# Mutating a minibinder against CutA

The site on CutA, a periplasmic divalent cation tolerance protein from Alphaproteobacteria, posed a problem of mixed chemistry: alanine and leucine lay among charged side chains, on helices and an adjoining loop. A binder had to cover the nonpolar surface without stranding the polar groups around it.

Target sequence: MTEAAKGVIVLYTTWPDRESVERAAGRLLEDRLIACANILGESRSIYRWEGEVQSEREIIALFKTSAGAAERTRDALLALHPYDEPCILALESTAPLSASGFTDWVREQTA

Starting binder, a 71-residue minibinder: NSAEWLRRPERKLPSLQRKLAELLRQIEASGEPSEEQRREAESLIVQIAILKQVIPEERAALARAAAQAQQ

All structures and outcomes were computed, and nothing was measured in a laboratory. Each mutant was compared with the parent sequence, the best design up to that point.

## Asparagine in place of Ser2, isoleucine in place of Lys12

The binder's Ser2 had no steady contact, while Lys12, in the first helix, hydrogen-bonded to the target backbone at Leu78, Ala79 and His81. Predicted binding deteriorated, and the mutant had no reliable pose. Isoleucine's side chain cannot donate hydrogen bonds, a plausible but unisolated cause.

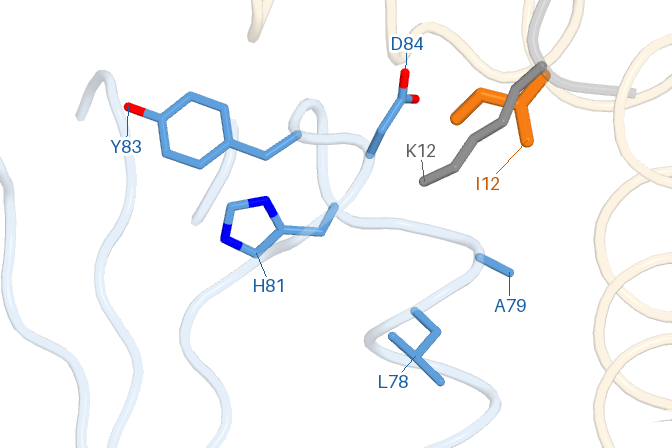
Isoleucine in place of Lys12, overlaid on the parent pose near target Leu78, Ala79 and His81, with the old side chain gray, the new orange and the target blue. These views use one predicted model apiece and draw its polar contacts as dashes; only those that persist from model to model count as bonds in the text.

## Aspartate in place of Asn1, proline in place of Glu57

The binder's Asn1 lacked steady contacts; Glu57, in the second helix, formed a salt bridge with target Arg27. This mutant was a weaker predicted hit than its parent and could not be placed confidently. Proline removes the charge and strains helices, though aspartate may have contributed.

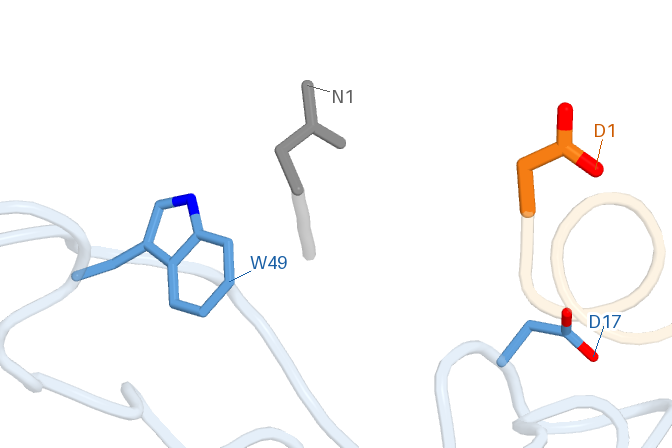
Aspartate in place of Asn1, overlaid on the parent pose near target Asp17 and Trp49.

## Glutamate in place of Leu6, leucine in place of Arg7

Neither first-helix residue touched the target steadily. Taken together, the mutations appeared to disfavor modelled binding. The pose became uncertain, which the contacts did not explain.

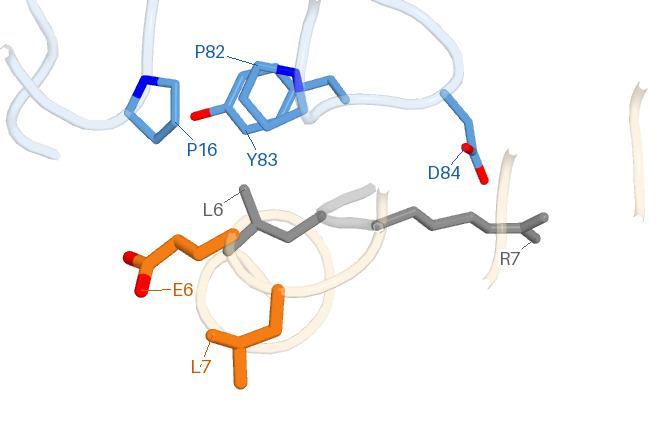
Glutamate and leucine in place of Leu6 and Arg7, overlaid on the parent pose near target Pro82 and Tyr83.

## Arginine in place of Glu40

Glu40, in the binder's second helix, had no steady partner. The charge reversal was predicted to preserve affinity, and the parent was retained. Arginine found no partner either, which probably explained the indifference.

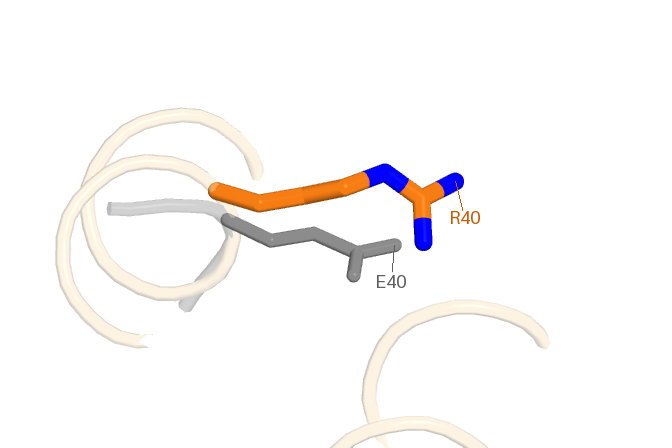
Arginine in place of Glu40, with no target residue close enough to draw.

## Methionine in place of Lys12

Here the binder's lysine, with its hydrogen bonds to the target backbone, was replaced alone. The mutant was predicted to be a poorer binder and had no dependable pose. Methionine has similar reach but no ammonium group, suggesting that the charged tip mattered.

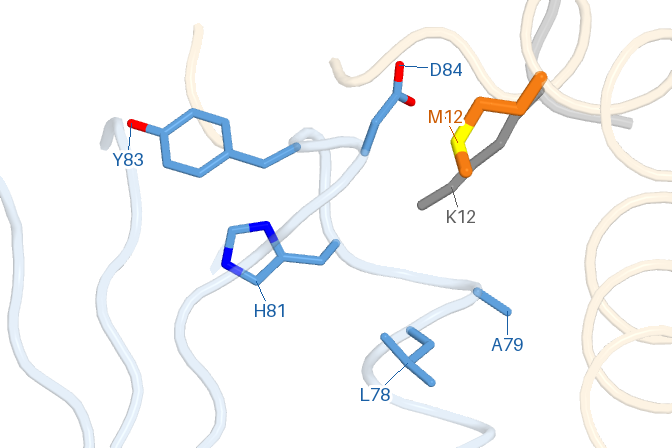
Methionine in place of Lys12, overlaid on the parent pose near target Leu78, Ala79 and His81.

## Leucine in place of Pro9

Pro9 sat in the binder's first helix without steady contacts. Introducing leucine greatly improved the predicted grip, and this mutant became the parent sequence. Leu9 packed against target Leu80 and the pose shifted: the binder's Asn1 and Ser2 backbones hydrogen-bonded to target Glu19, and Trp5 met target Ser20, while Ile50 left Leu80. Added nonpolar contact, perhaps with a more regular helix, was the likely reason.

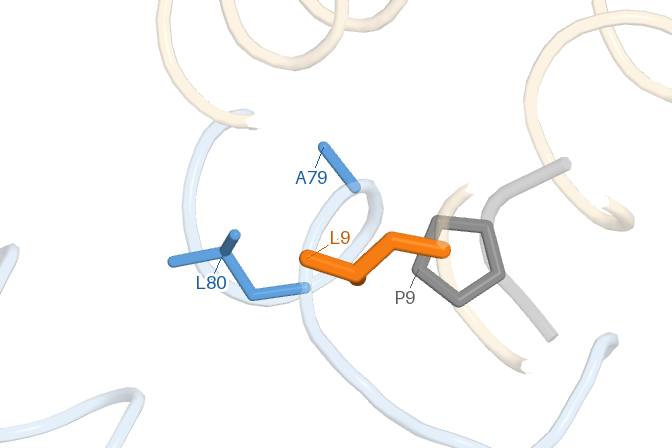
Leucine in place of Pro9, beside target Ala79 and Leu80.

## Alanine in place of Ser2

The binder's Ser2 now hydrogen-bonded to target Arg23 and, through its backbone, Glu19. Predicted binding persisted essentially unchanged, and the parent stood. Alanine kept the backbone bond and rested against Arg23, so the hydroxyl seemed dispensable. Elsewhere, the binder's Asn1 lost its bond, while Trp5 and Glu58 gained polar contacts with target Leu80 and Arg27, respectively.

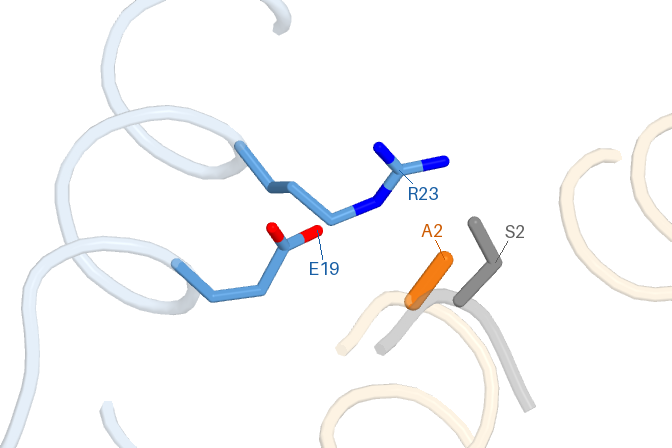
Alanine in place of Ser2, beside target Glu19 and Arg23.

## Glutamate in place of Val54

Val54, in the binder's second helix, lay against target Arg27 and Leu80. The mutant was a weaker predicted hit. Glutamate formed a salt bridge with Arg27 but abandoned Leu80 and approached target Asp31, and binder Ser2 lost its bond to Glu19. Repulsion and lost packing probably outweighed the new ion pair.

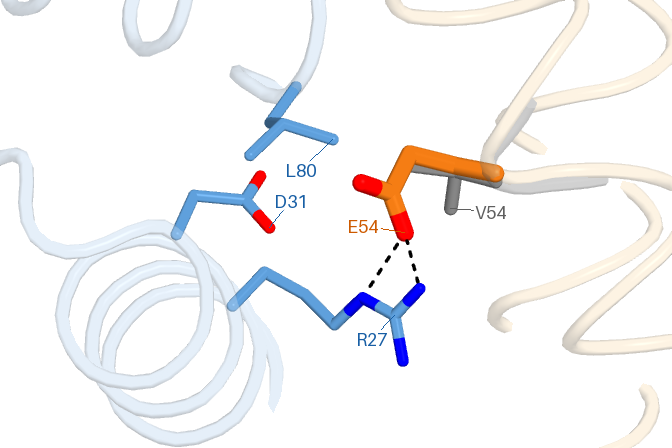
Glutamate in place of Val54, among target Arg27, Asp31 and Leu80.

## Threonine in place of Val54, arginine in place of Glu58

Along the binder's second helix, Val54 covered target Arg27 and Leu80, and Glu58 paired with target Arg23. Together, the mutations appeared to disfavor modelled binding strongly. Threonine kept Leu80 and hydrogen-bonded to Arg27, but Arg58 brought positive charge beside Arg23, and binder Arg8 lost its salt bridge to target Asp17. Repulsion was a plausible cause, though neither mutation was tested alone.

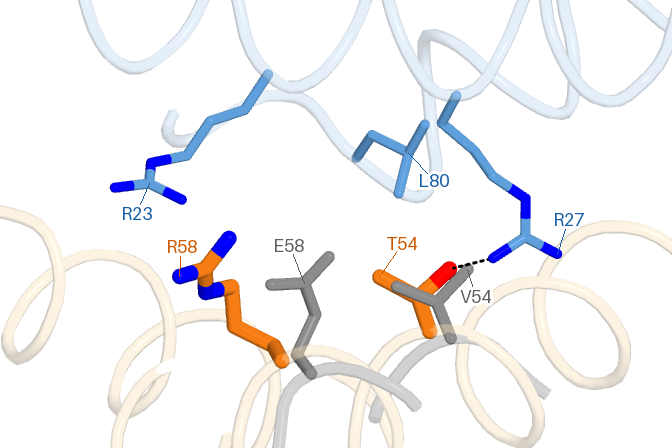
Threonine and arginine in place of Val54 and Glu58, near target Arg23, Arg27 and Leu80.

## Methionine in place of Ile50, valine in place of Glu58

Ile50, in the binder's second helix, covered target Ala76 and Ala79, while Glu58 bridged to target Arg23. The pair was predicted to reduce affinity. Methionine additionally reached target Arg27 and Leu80, but valine made no steady contact, and binder Arg8 again lost Asp17. Wider packing and new hydrogen bonds elsewhere apparently failed to offset the missing salt bridges.

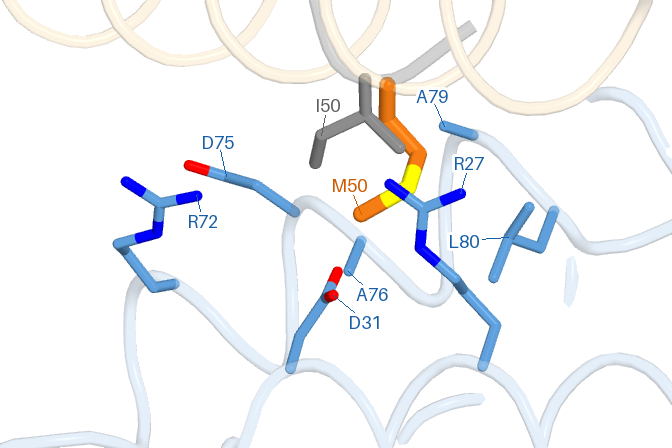
Methionine in place of Ile50, near target Arg27, Ala76, Ala79 and Leu80.

## Aspartate in place of Ser2, glutamine in place of Lys12

The binder's Ser2 bonded to target Glu19 and Arg23; Lys12 lay on target Ala79 and bonded to the backbone of Leu78, His81 and Tyr83. The mutant was predicted to be a far poorer binder, with no trustworthy pose. Shorter, neutral glutamine probably could not replace the ammonium group, and aspartate may have repelled Glu19.

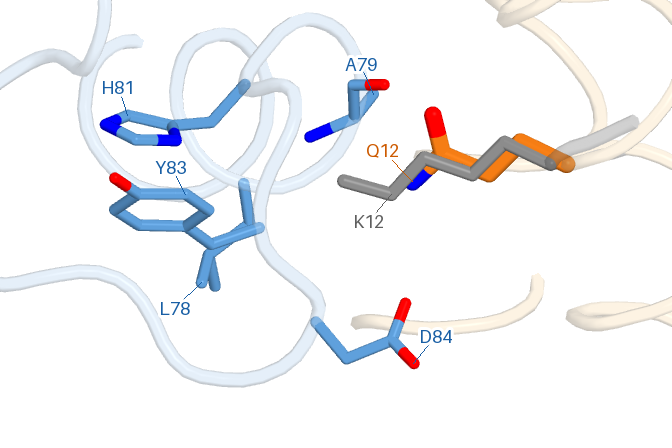
Glutamine in place of Lys12, overlaid on the parent pose near target Leu78, His81 and Tyr83.

## Glycine in place of Glu58

The binder's Glu58, salt-bridged to target Arg23, was now changed alone. Glycine greatly loosened the predicted grip, leaving no reliable pose. Every replacement here had removed the acid, suggesting that it mattered, although glycine may also have destabilized the helix.

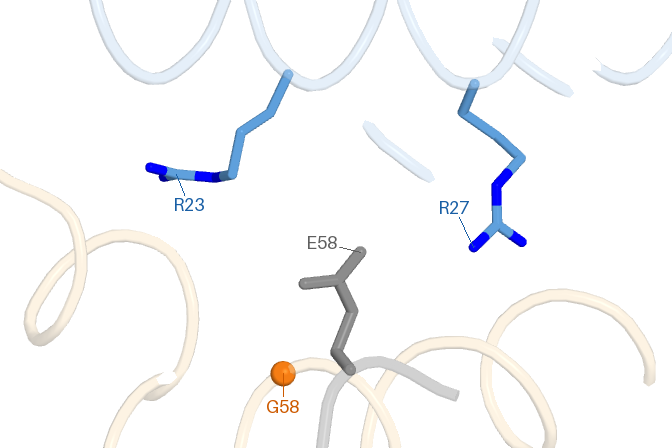
Glycine in place of Glu58, near target Arg23 and Arg27.

## Glutamine in place of Lys12, arginine in place of Ser43

The binder's Lys12 held the target backbone, and Ser43, in the second helix, hydrogen-bonded to target Asp75. Predicted binding deteriorated sharply, and the pose was again uncertain. Losing lysine could have sufficed, so arginine's own effect remained unknown.

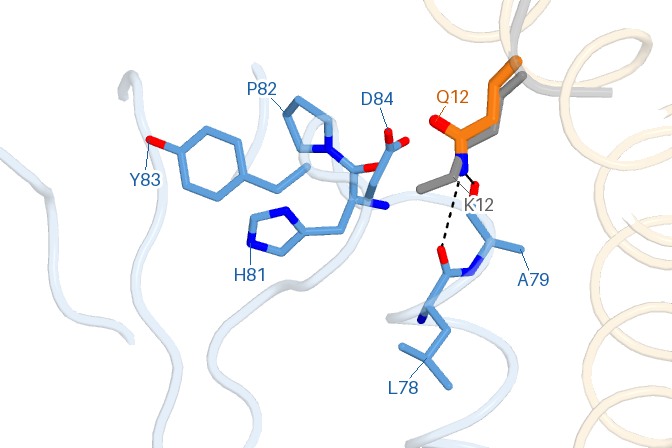
Glutamine in place of Lys12, near target Leu78, His81 and Tyr83.

## Serine in place of Asn1, methionine in place of Arg8

The backbone of binder Asn1 bonded to target Glu19, and first-helix Arg8 paired with target Asp17. This mutant was a stronger predicted hit and became the parent sequence. Serine kept the backbone bond, while methionine packed against target His81 and Pro82. Covering those rings may have been worth more than an exposed salt bridge, though the mutations were not separated.

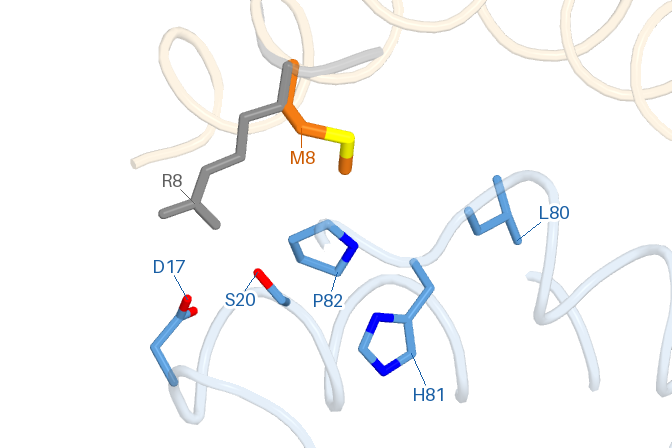
Methionine in place of Arg8, near target Asp17, His81 and Pro82.

## Alanine in place of Ser2, glutamate in place of Leu9

The binder's Ser2 bonded to target Glu19 and Arg23, and Leu9 lay against target Leu80. Jointly, the mutations appeared to disfavor modelled binding strongly. Both new residues only grazed those partners; binder Met8 lost His81, and Lys12 exchanged its bond to Tyr83 for one to Ala79. Since alanine had been tolerated in the previous parent, a charge facing nonpolar Leu80 was the likelier cause.

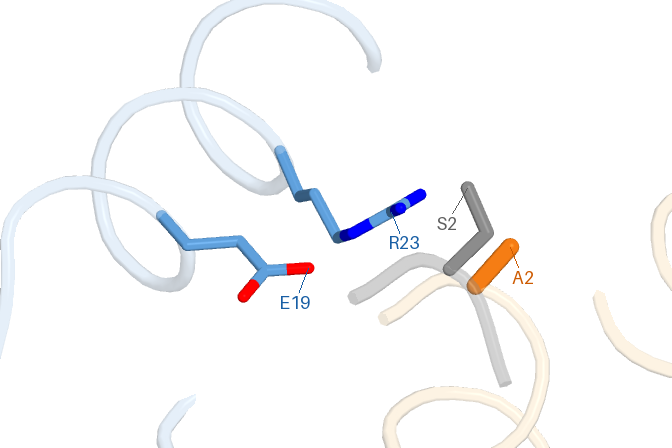
Alanine in place of Ser2, near target Glu19 and Arg23.

## Glutamate in place of Leu24, arginine in place of Glu40

Neither Leu24, in the binder's first helix, nor Glu40, in its second, had a steady contact. The pair was predicted to enhance affinity and was carried forward. Glu24 had no steady partner, and Arg40 only brushed target Glu85. These contacts did not explain the gain, and arginine alone had been neutral in the starting design.

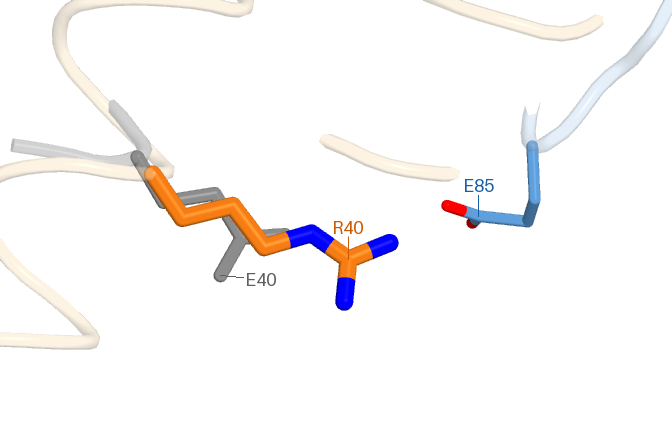
Arginine in place of Glu40, near target Glu85.

## What the target asked of a binder

That last mutant was the best overall, with a confidently modelled interface and far better predicted binding than the start. It carried Ser1, Met8, Leu9, Glu24 and Arg40.

Final sequence: SSAEWLRMLERKLPSLQRKLAELERQIEASGEPSEEQRRRAESLIVQIAILKQVIPEERAALARAAAQAQQ

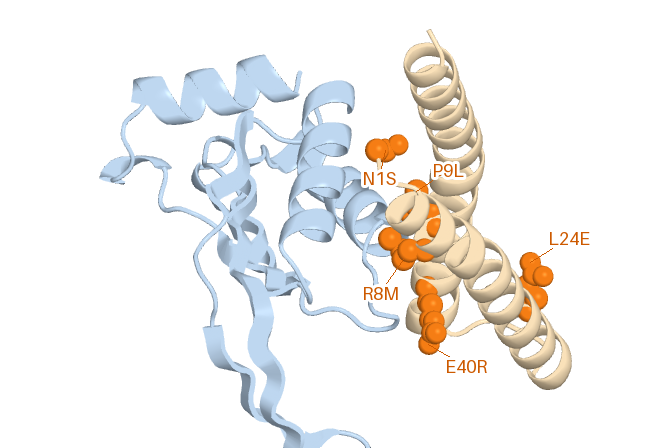
The final complex, with the target pale blue, the binder pale orange and the mutated side chains as orange spheres.

The predictions favored nonpolar cover for the target's Ala76, Ala79 and Leu80, supplied by the binder's Trp5, Leu9, Ile50, Leu51 and Val54, with Met8 extending onto target His81 and Pro82. Leu9 gave the clearest single gain. They also favored lysine at binder position 12, bonding to the target backbone at Leu78, His81 and Tyr83; every mutant lacking it fared worse.

Around this center, the models favored acids at binder positions 57 and 58, facing the target's Arg23 and Arg27, with both finally pairing with Arg27. The binder's Ser43 bonded to target Asp75 and its Lys19 paired with target Glu85, though neither was tested alone. Position 2 tolerated serine or alanine. The predictions argued against acids at binder positions 9 and 54, positive charge beside the target's arginines, and proline or glycine in place of the binder's paired glutamates.